# Point mutations in a minibinder against a DUF2283 domain-containing protein

The target is a DUF2283 domain-containing protein.

Target sequence: MVEKTLEKIYQSIPLIREFPFGHIWIDYDKGADVLYISFEKPQRATDSILTENNILIRKRDGKIIGLTIINVSKFENK

Starting binder sequence: SALERAKEELRGNPKAVVYSTAELSRAAAEGKVDALPDGTVLVIVAEIPGDPLEIDAVLRENGDWRLIGVVNDPADVERVAAPYLQ

Computed backbone of the complex, before any changes:
């Protein structure tokens, strides 16, 4: 378990370094199958987009400040 | 709760659906969100950890969703949704 978790973390590090954000908060609600990713805390969105991929993109003044990914277990990068 | 209050605000409106993010996730998994007809007002009550309450109202138009309001108090939900619930 721990070894497989570390492998996944290691695979993520190069991608995280490419983000243009200095702070990333990640909250996963496994029971509800919802993933929350925030780039600012507190979030105070002025605009939102719900995509057909079940991602709620939250913005303030044109800047992306967070994502809420619904039904995240079915999200696949094919 | 904010979810129960928001649901009460829109009770009796056949064009309105109110979900928490958890309920929305389950509905999406069951294909119910894709099945919502044009003209539906979907109200999403988001209690994001570490953030103030956010309630997003989106309108289904031509198979897509358009934001019609963001509020932080469930008492404001009906006011934002009302123009679209004729």

All structures and outcomes below are computational predictions assessed at the binding interface, not measurements.

## 1. Ala28 to Val

In the prediction, the Ala28 to Val variant seems to bind more strongly than the starting design. On binder helix 2, alanine only grazes target Asn54, Ile70 and Asn71, whereas valine packs against them, probably filling spare space. Binder Thr21 also gains contact with target Ile70, and binder Asp51 with target Lys41. This candidate becomes the incumbent.

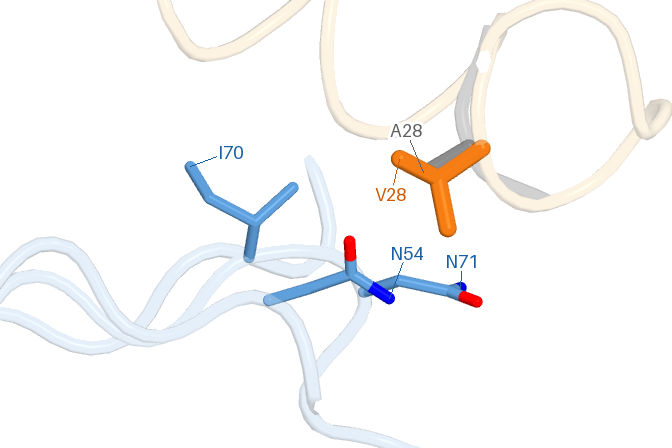
Ala28 to Val, with the old side chain gray, the new one orange and target Asn54, Ile70 and Asn71 blue. These views use one predicted model apiece and draw its polar contacts as dashes; the text counts only contacts that most of the models share.

## 2. Asp51 to His

The Asp51 to His variant's predicted grip is looser than the incumbent's. On binder strand 3, aspartate forms a salt bridge with target Lys41, rests against Pro42 and hydrogen-bonds to the Gln43 backbone. Histidine still touches Lys41 and Gln43 but loses the polar interactions, which likely explains the decline.

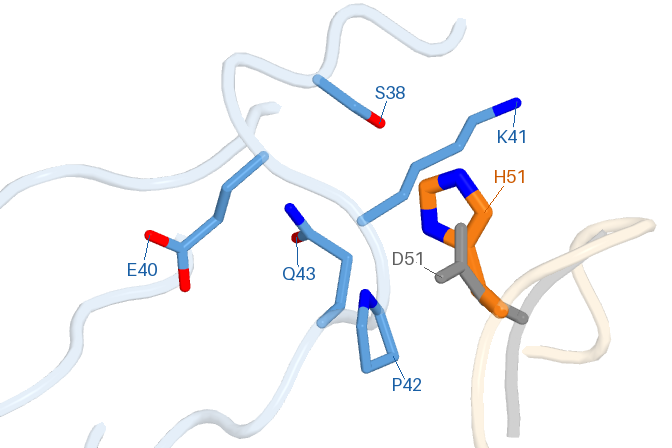
Asp51 to His, with target Lys41, Pro42 and Gln43.

## 3. Ser25 to Gln

With Ser25 to Gln installed, the binder is expected to be far inferior. Serine, on helix 2, hydrogen-bonds to the target backbone at Ala32, Asp33 and Asn71. The variant cannot be placed reliably on the target, suggesting that glutamine is too long for this site.

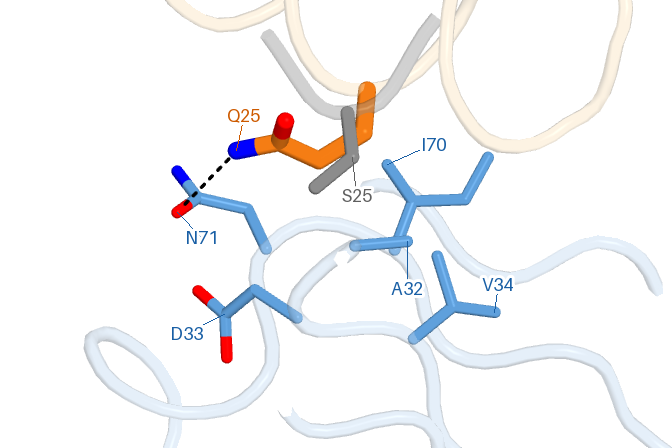
Ser25 to Gln, with target Ala32, Asp33 and Asn71.

## 4. Ser25 to Asn

For the Ser25 to Asn variant, the modelled interface binds far worse. Asparagine is shorter than glutamine and can also form hydrogen bonds, yet the binding mode is again uncertain. The target backbone probably accommodates little more than serine's hydroxyl.

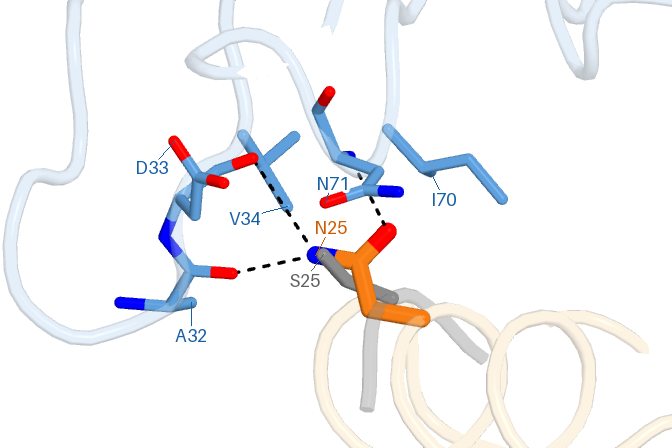
Ser25 to Asn, with target Ala32, Asp33 and Asn71.

## 5. Glu54 to Ser

Glu54 to Ser may leave predicted binding about as potent as the incumbent's. Glutamate, on binder strand 3, lies against target Arg58. Serine hardly reaches that arginine, and binder Ile48 loses touch with it too, so this packing appears to contribute little. The incumbent keeps Glu54.

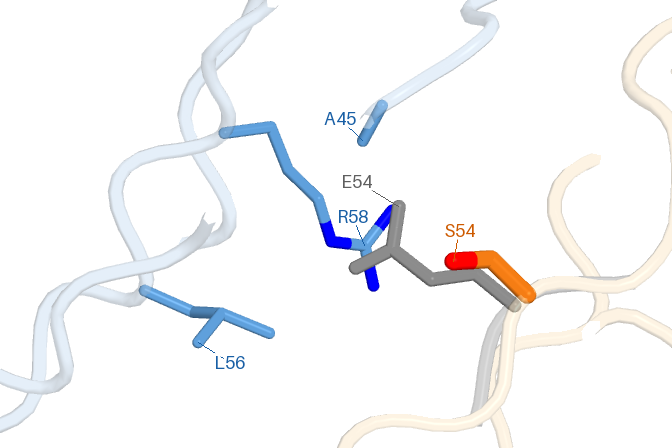
Glu54 to Ser, with target Ala45, Leu56 and Arg58.

## 6. Leu24 to Ile

As modelled, the Leu24 to Ile variant seems to bind less strongly than the incumbent. Either side chain reaches from helix 2 to target Ile70, but binder Thr21 now loses its contact there. Branching closer to the backbone may disturb the neighboring packing.

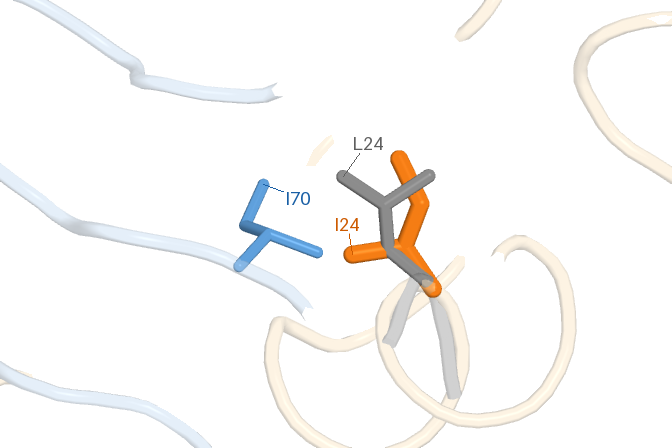
Leu24 to Ile, with target Ile70.

## 7. Leu24 to Gly

The Leu24 to Gly variant's computed grip is far looser, and no trustworthy bound arrangement emerges. Glycine removes the side chain that meets target Ile70, and its flexibility may also destabilize the helix.

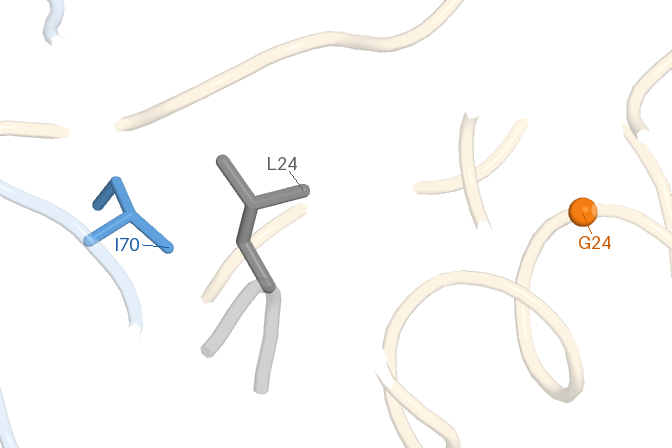
Leu24 to Gly, overlaid on the incumbent's pose, with target Ile70.

## 8. Val28 to Tyr

With Val28 to Tyr in place, the binder is predicted to be inferior. Tyrosine retains target Asn54 and Ile70 but gives up Asn71, and binder Thr21 separates from target Ile70. Since valine outperforms both alanine and tyrosine, the site seems to prefer modest bulk.

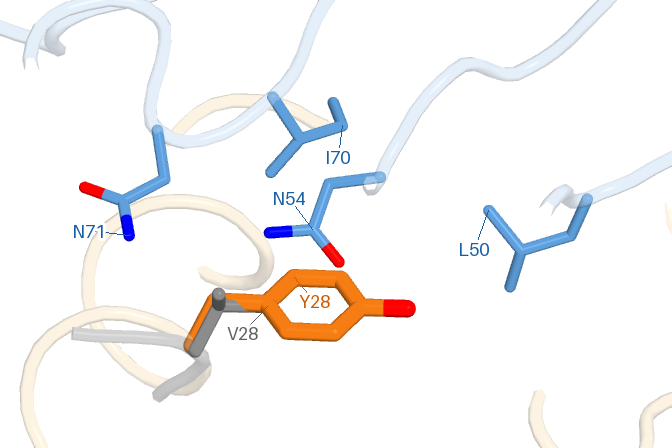
Val28 to Tyr, with target Leu50, Asn54, Ile70 and Asn71.

## 9. Leu42 to Ile

For the Leu42 to Ile variant, predicted binding is worse. Leucine, on binder strand 2, only brushes target Leu50, and isoleucine makes no consistent contact. Binder Thr21 and Asp51 lose packing against target Ile70 and Lys41, respectively, so the effect may be indirect.

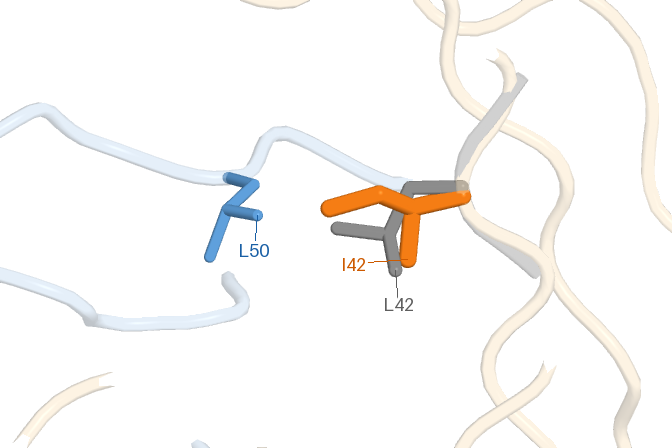
Leu42 to Ile, with target Leu50.

## 10. Pro49 to Asp

Pro49 to Asp may render the binder less potent, according to the prediction. This loop proline sits against target Asp27 and Tyr36. Aspartate gives up that packing and brings a negative charge near Asp27, probably causing repulsion. Binder Asp51 also loses its salt bridge to target Lys41.

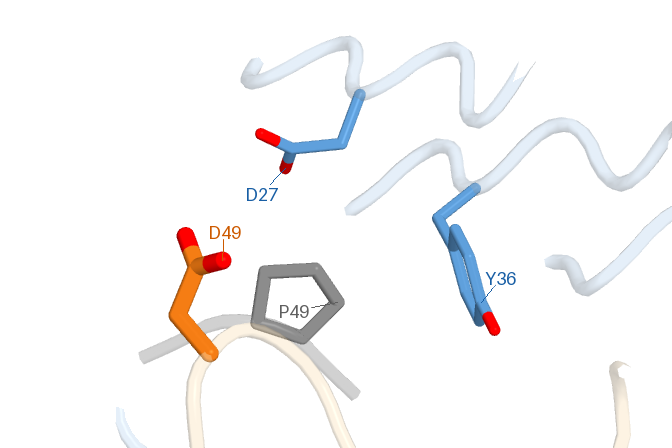
Pro49 to Asp, with target Asp27 and Tyr36.

## 11. Pro52 to Ile

The modelled Pro52 to Ile variant appears to bind more strongly than the incumbent. On binder strand 3, proline touches target Pro42, whereas isoleucine lies against Gln43 and Arg44. The new packing apparently outweighs the loss of the salt bridge between binder Asp51 and target Lys41. This candidate, carrying Val28 and Ile52, becomes the incumbent.

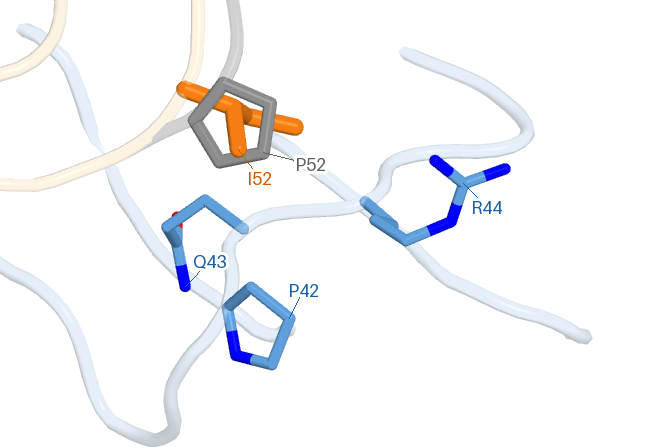
Pro52 to Ile, with target Pro42, Gln43 and Arg44.

## 12. Asp64 to Arg

The Asp64 to Arg variant's predicted grip is about as tight as before. On binder strand 4, arginine replaces a like charge near target Glu52 with a salt bridge. The contacts do not explain why this brings no benefit, although water can screen such charge pairs. The mutation is not kept.

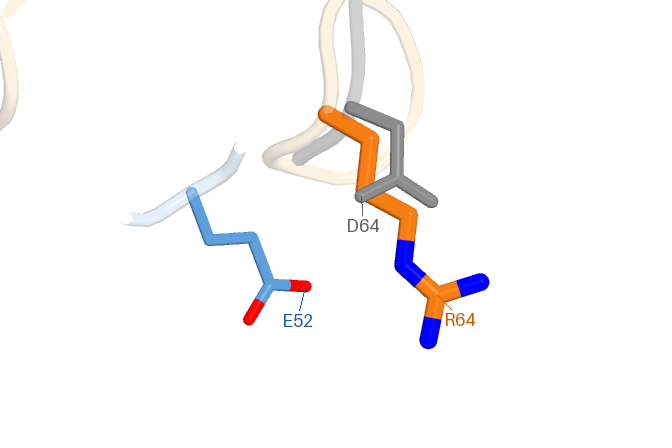
Asp64 to Arg, with target Glu52.

## 13. Asp51 to Lys

With Asp51 to Lys installed, the binder is expected to prove far inferior. Aspartate still contacts target Pro42 and hydrogen-bonds to the Gln43 backbone, while lysine finds no lasting partner. Binder Val28 and Ile52 also lose target Ile70 and Arg44, respectively. Histidine likewise lacks the backbone bond, which suggests that this bond matters.

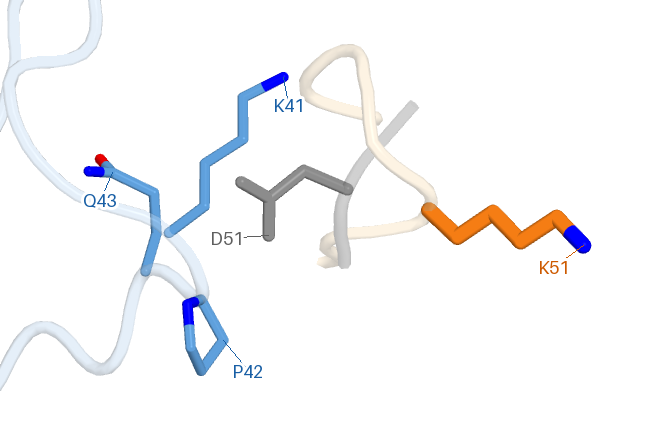
Asp51 to Lys, with target Lys41, Pro42 and Gln43.

## 14. Val70 to Ile

For the Val70 to Ile variant, the computed interface binds better. Valine, on binder strand 4, only skims the target from Ala45 to Ser48. Isoleucine packs against Ala45, Thr46 and Asp47, its extra carbon probably closing a gap. The mutation joins Val28 and Ile52 in the new incumbent.

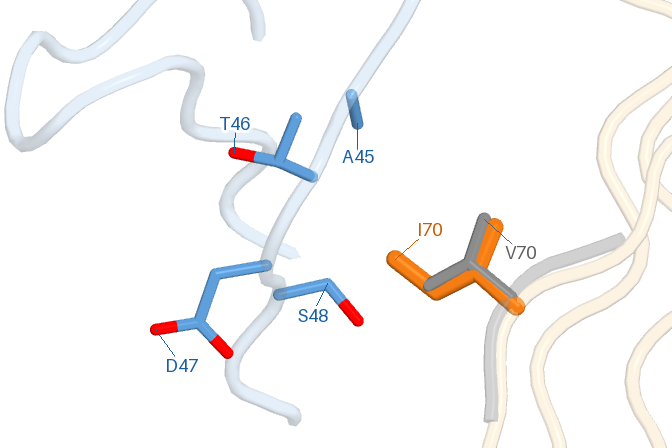
Val70 to Ile, with target Ala45, Thr46, Asp47 and Ser48.

## 15. Glu54 to Tyr

Glu54 to Tyr is predicted to render the binder far less potent. Tyrosine keeps the contact with target Arg58 and adds Ala45. However, binder Ile52 loses target Gln43 and Arg44, and binder Ile44 replaces binder Asp56 against target Leu56. Because serine is tolerated here, the ring's bulk is the likely cause.

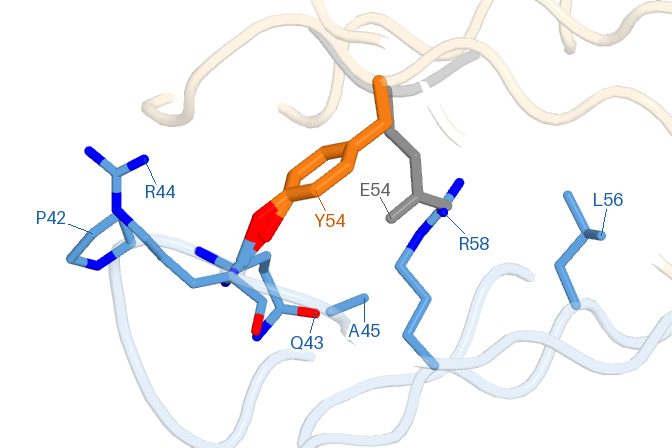
Glu54 to Tyr, with target Gln43, Arg44, Ala45, Leu56 and Arg58.

## 16. Ile52 to Pro

In the prediction, the Ile52 to Pro reversion seems to bind less strongly than the incumbent. Proline trades target Gln43 and Arg44 for Pro42, and binder Asp51 regains its salt bridge with target Lys41. As in candidate 11, isoleucine's packing appears to be worth more than that bridge.

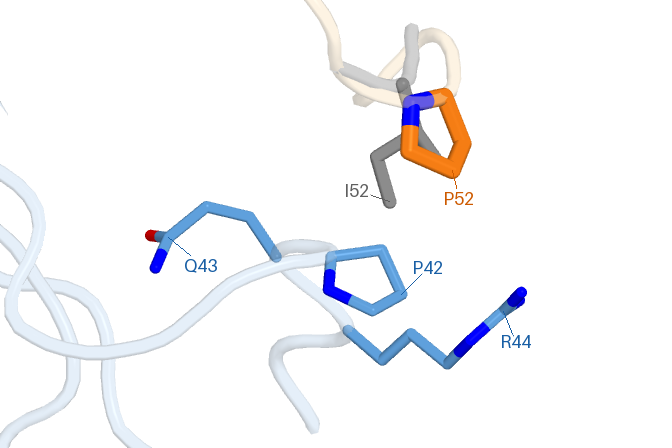
Ile52 to Pro, with target Pro42, Gln43 and Arg44.

## 17. Leu67 to Arg

The Leu67 to Arg variant's modelled grip is looser than before. Leucine, on binder strand 4, rests against target Asp47, while arginine forms a salt bridge with it and touches Ser48. Binder Val28 meanwhile loses target Ile70. That loss, or the cost of stripping water from the charges, may outweigh the new pairing.

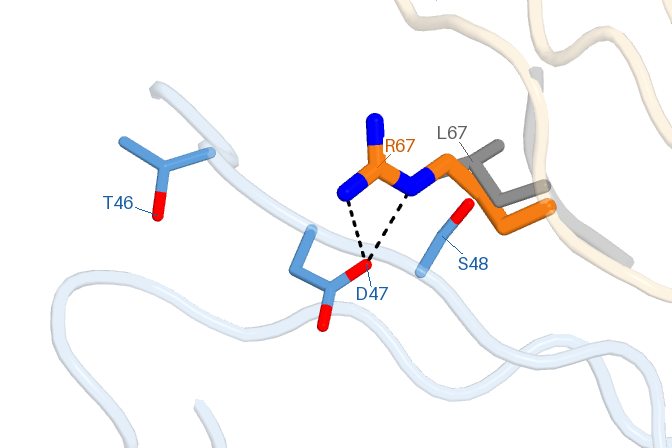
Leu67 to Arg, with target Thr46, Asp47 and Ser48.

## 18. Ala22 to Tyr

With Ala22 to Tyr in place, the binder is predicted to be far inferior. Alanine, on helix 2, makes only glancing contact with target Ala32 and Val34, whereas tyrosine presses against Gly31 and Ala32. The large ring may keep the helix from seating well against this target loop.

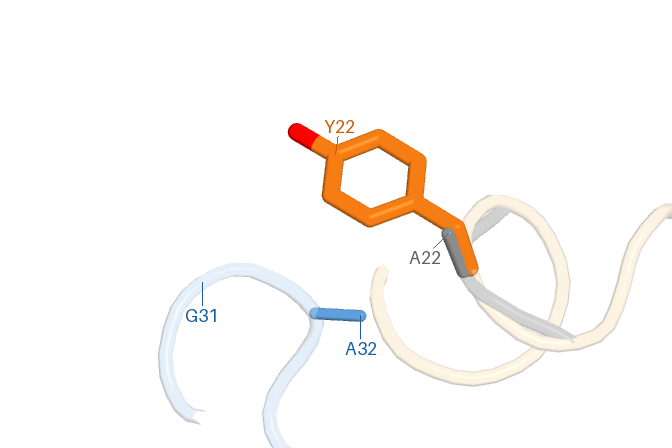
Ala22 to Tyr, with target Gly31 and Ala32.

## Final design and target preferences

The best design is candidate 14, which combines Ala28 to Val, Pro52 to Ile and Val70 to Ile. It is predicted to bind far better than the starting design, and its interface is modelled with confidence.

Final binder sequence: SALERAKEELRGNPKAVVYSTAELSRAVAEGKVDALPDGTVLVIVAEIPGDILEIDAVLRENGDWRLIGIVNDPADVERVAAPYLQ

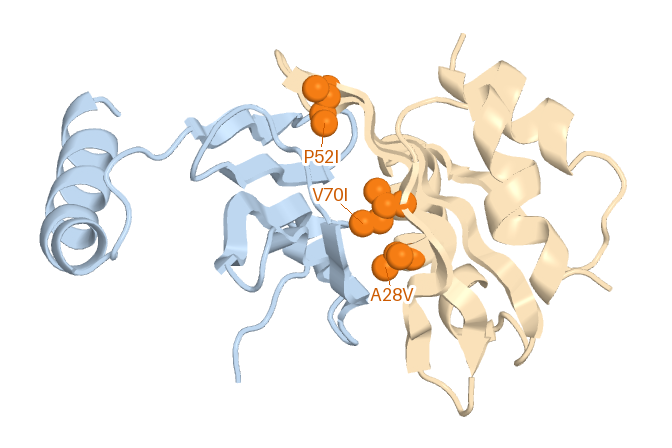
The final complex, with the target pale blue, the binder pale orange and side chains that differ from the start as orange spheres.

On binder helix 2, the predictions favor serine at 25 for hydrogen bonds to the target backbone, leucine at 24 and valine at 28 for packing around target Ile70, and a small residue at 22. Elsewhere they favor proline at 49 against target Asp27 and Tyr36, aspartate at 51 for the target Gln43 backbone, and isoleucines at 52 and 70 along target Gln43 to Asp47. Binder Thr21 and Asp56 hydrogen-bond to target Tyr36 and Ser48, respectively, and binder Ile48 and Trp65 add packing, but no candidate tests these positions.

The predictions disfavor tyrosine at binder positions 22, 28 and 54, amide side chains at 25, glycine at 24, negative charge at 49, and histidine or lysine at 51. Even exchanging leucine for isoleucine is costly at 24 and 42. New salt bridges from 64 and 67 bring no predicted gain, and the gains come instead from modest hydrophobic side chains that fit the target more closely.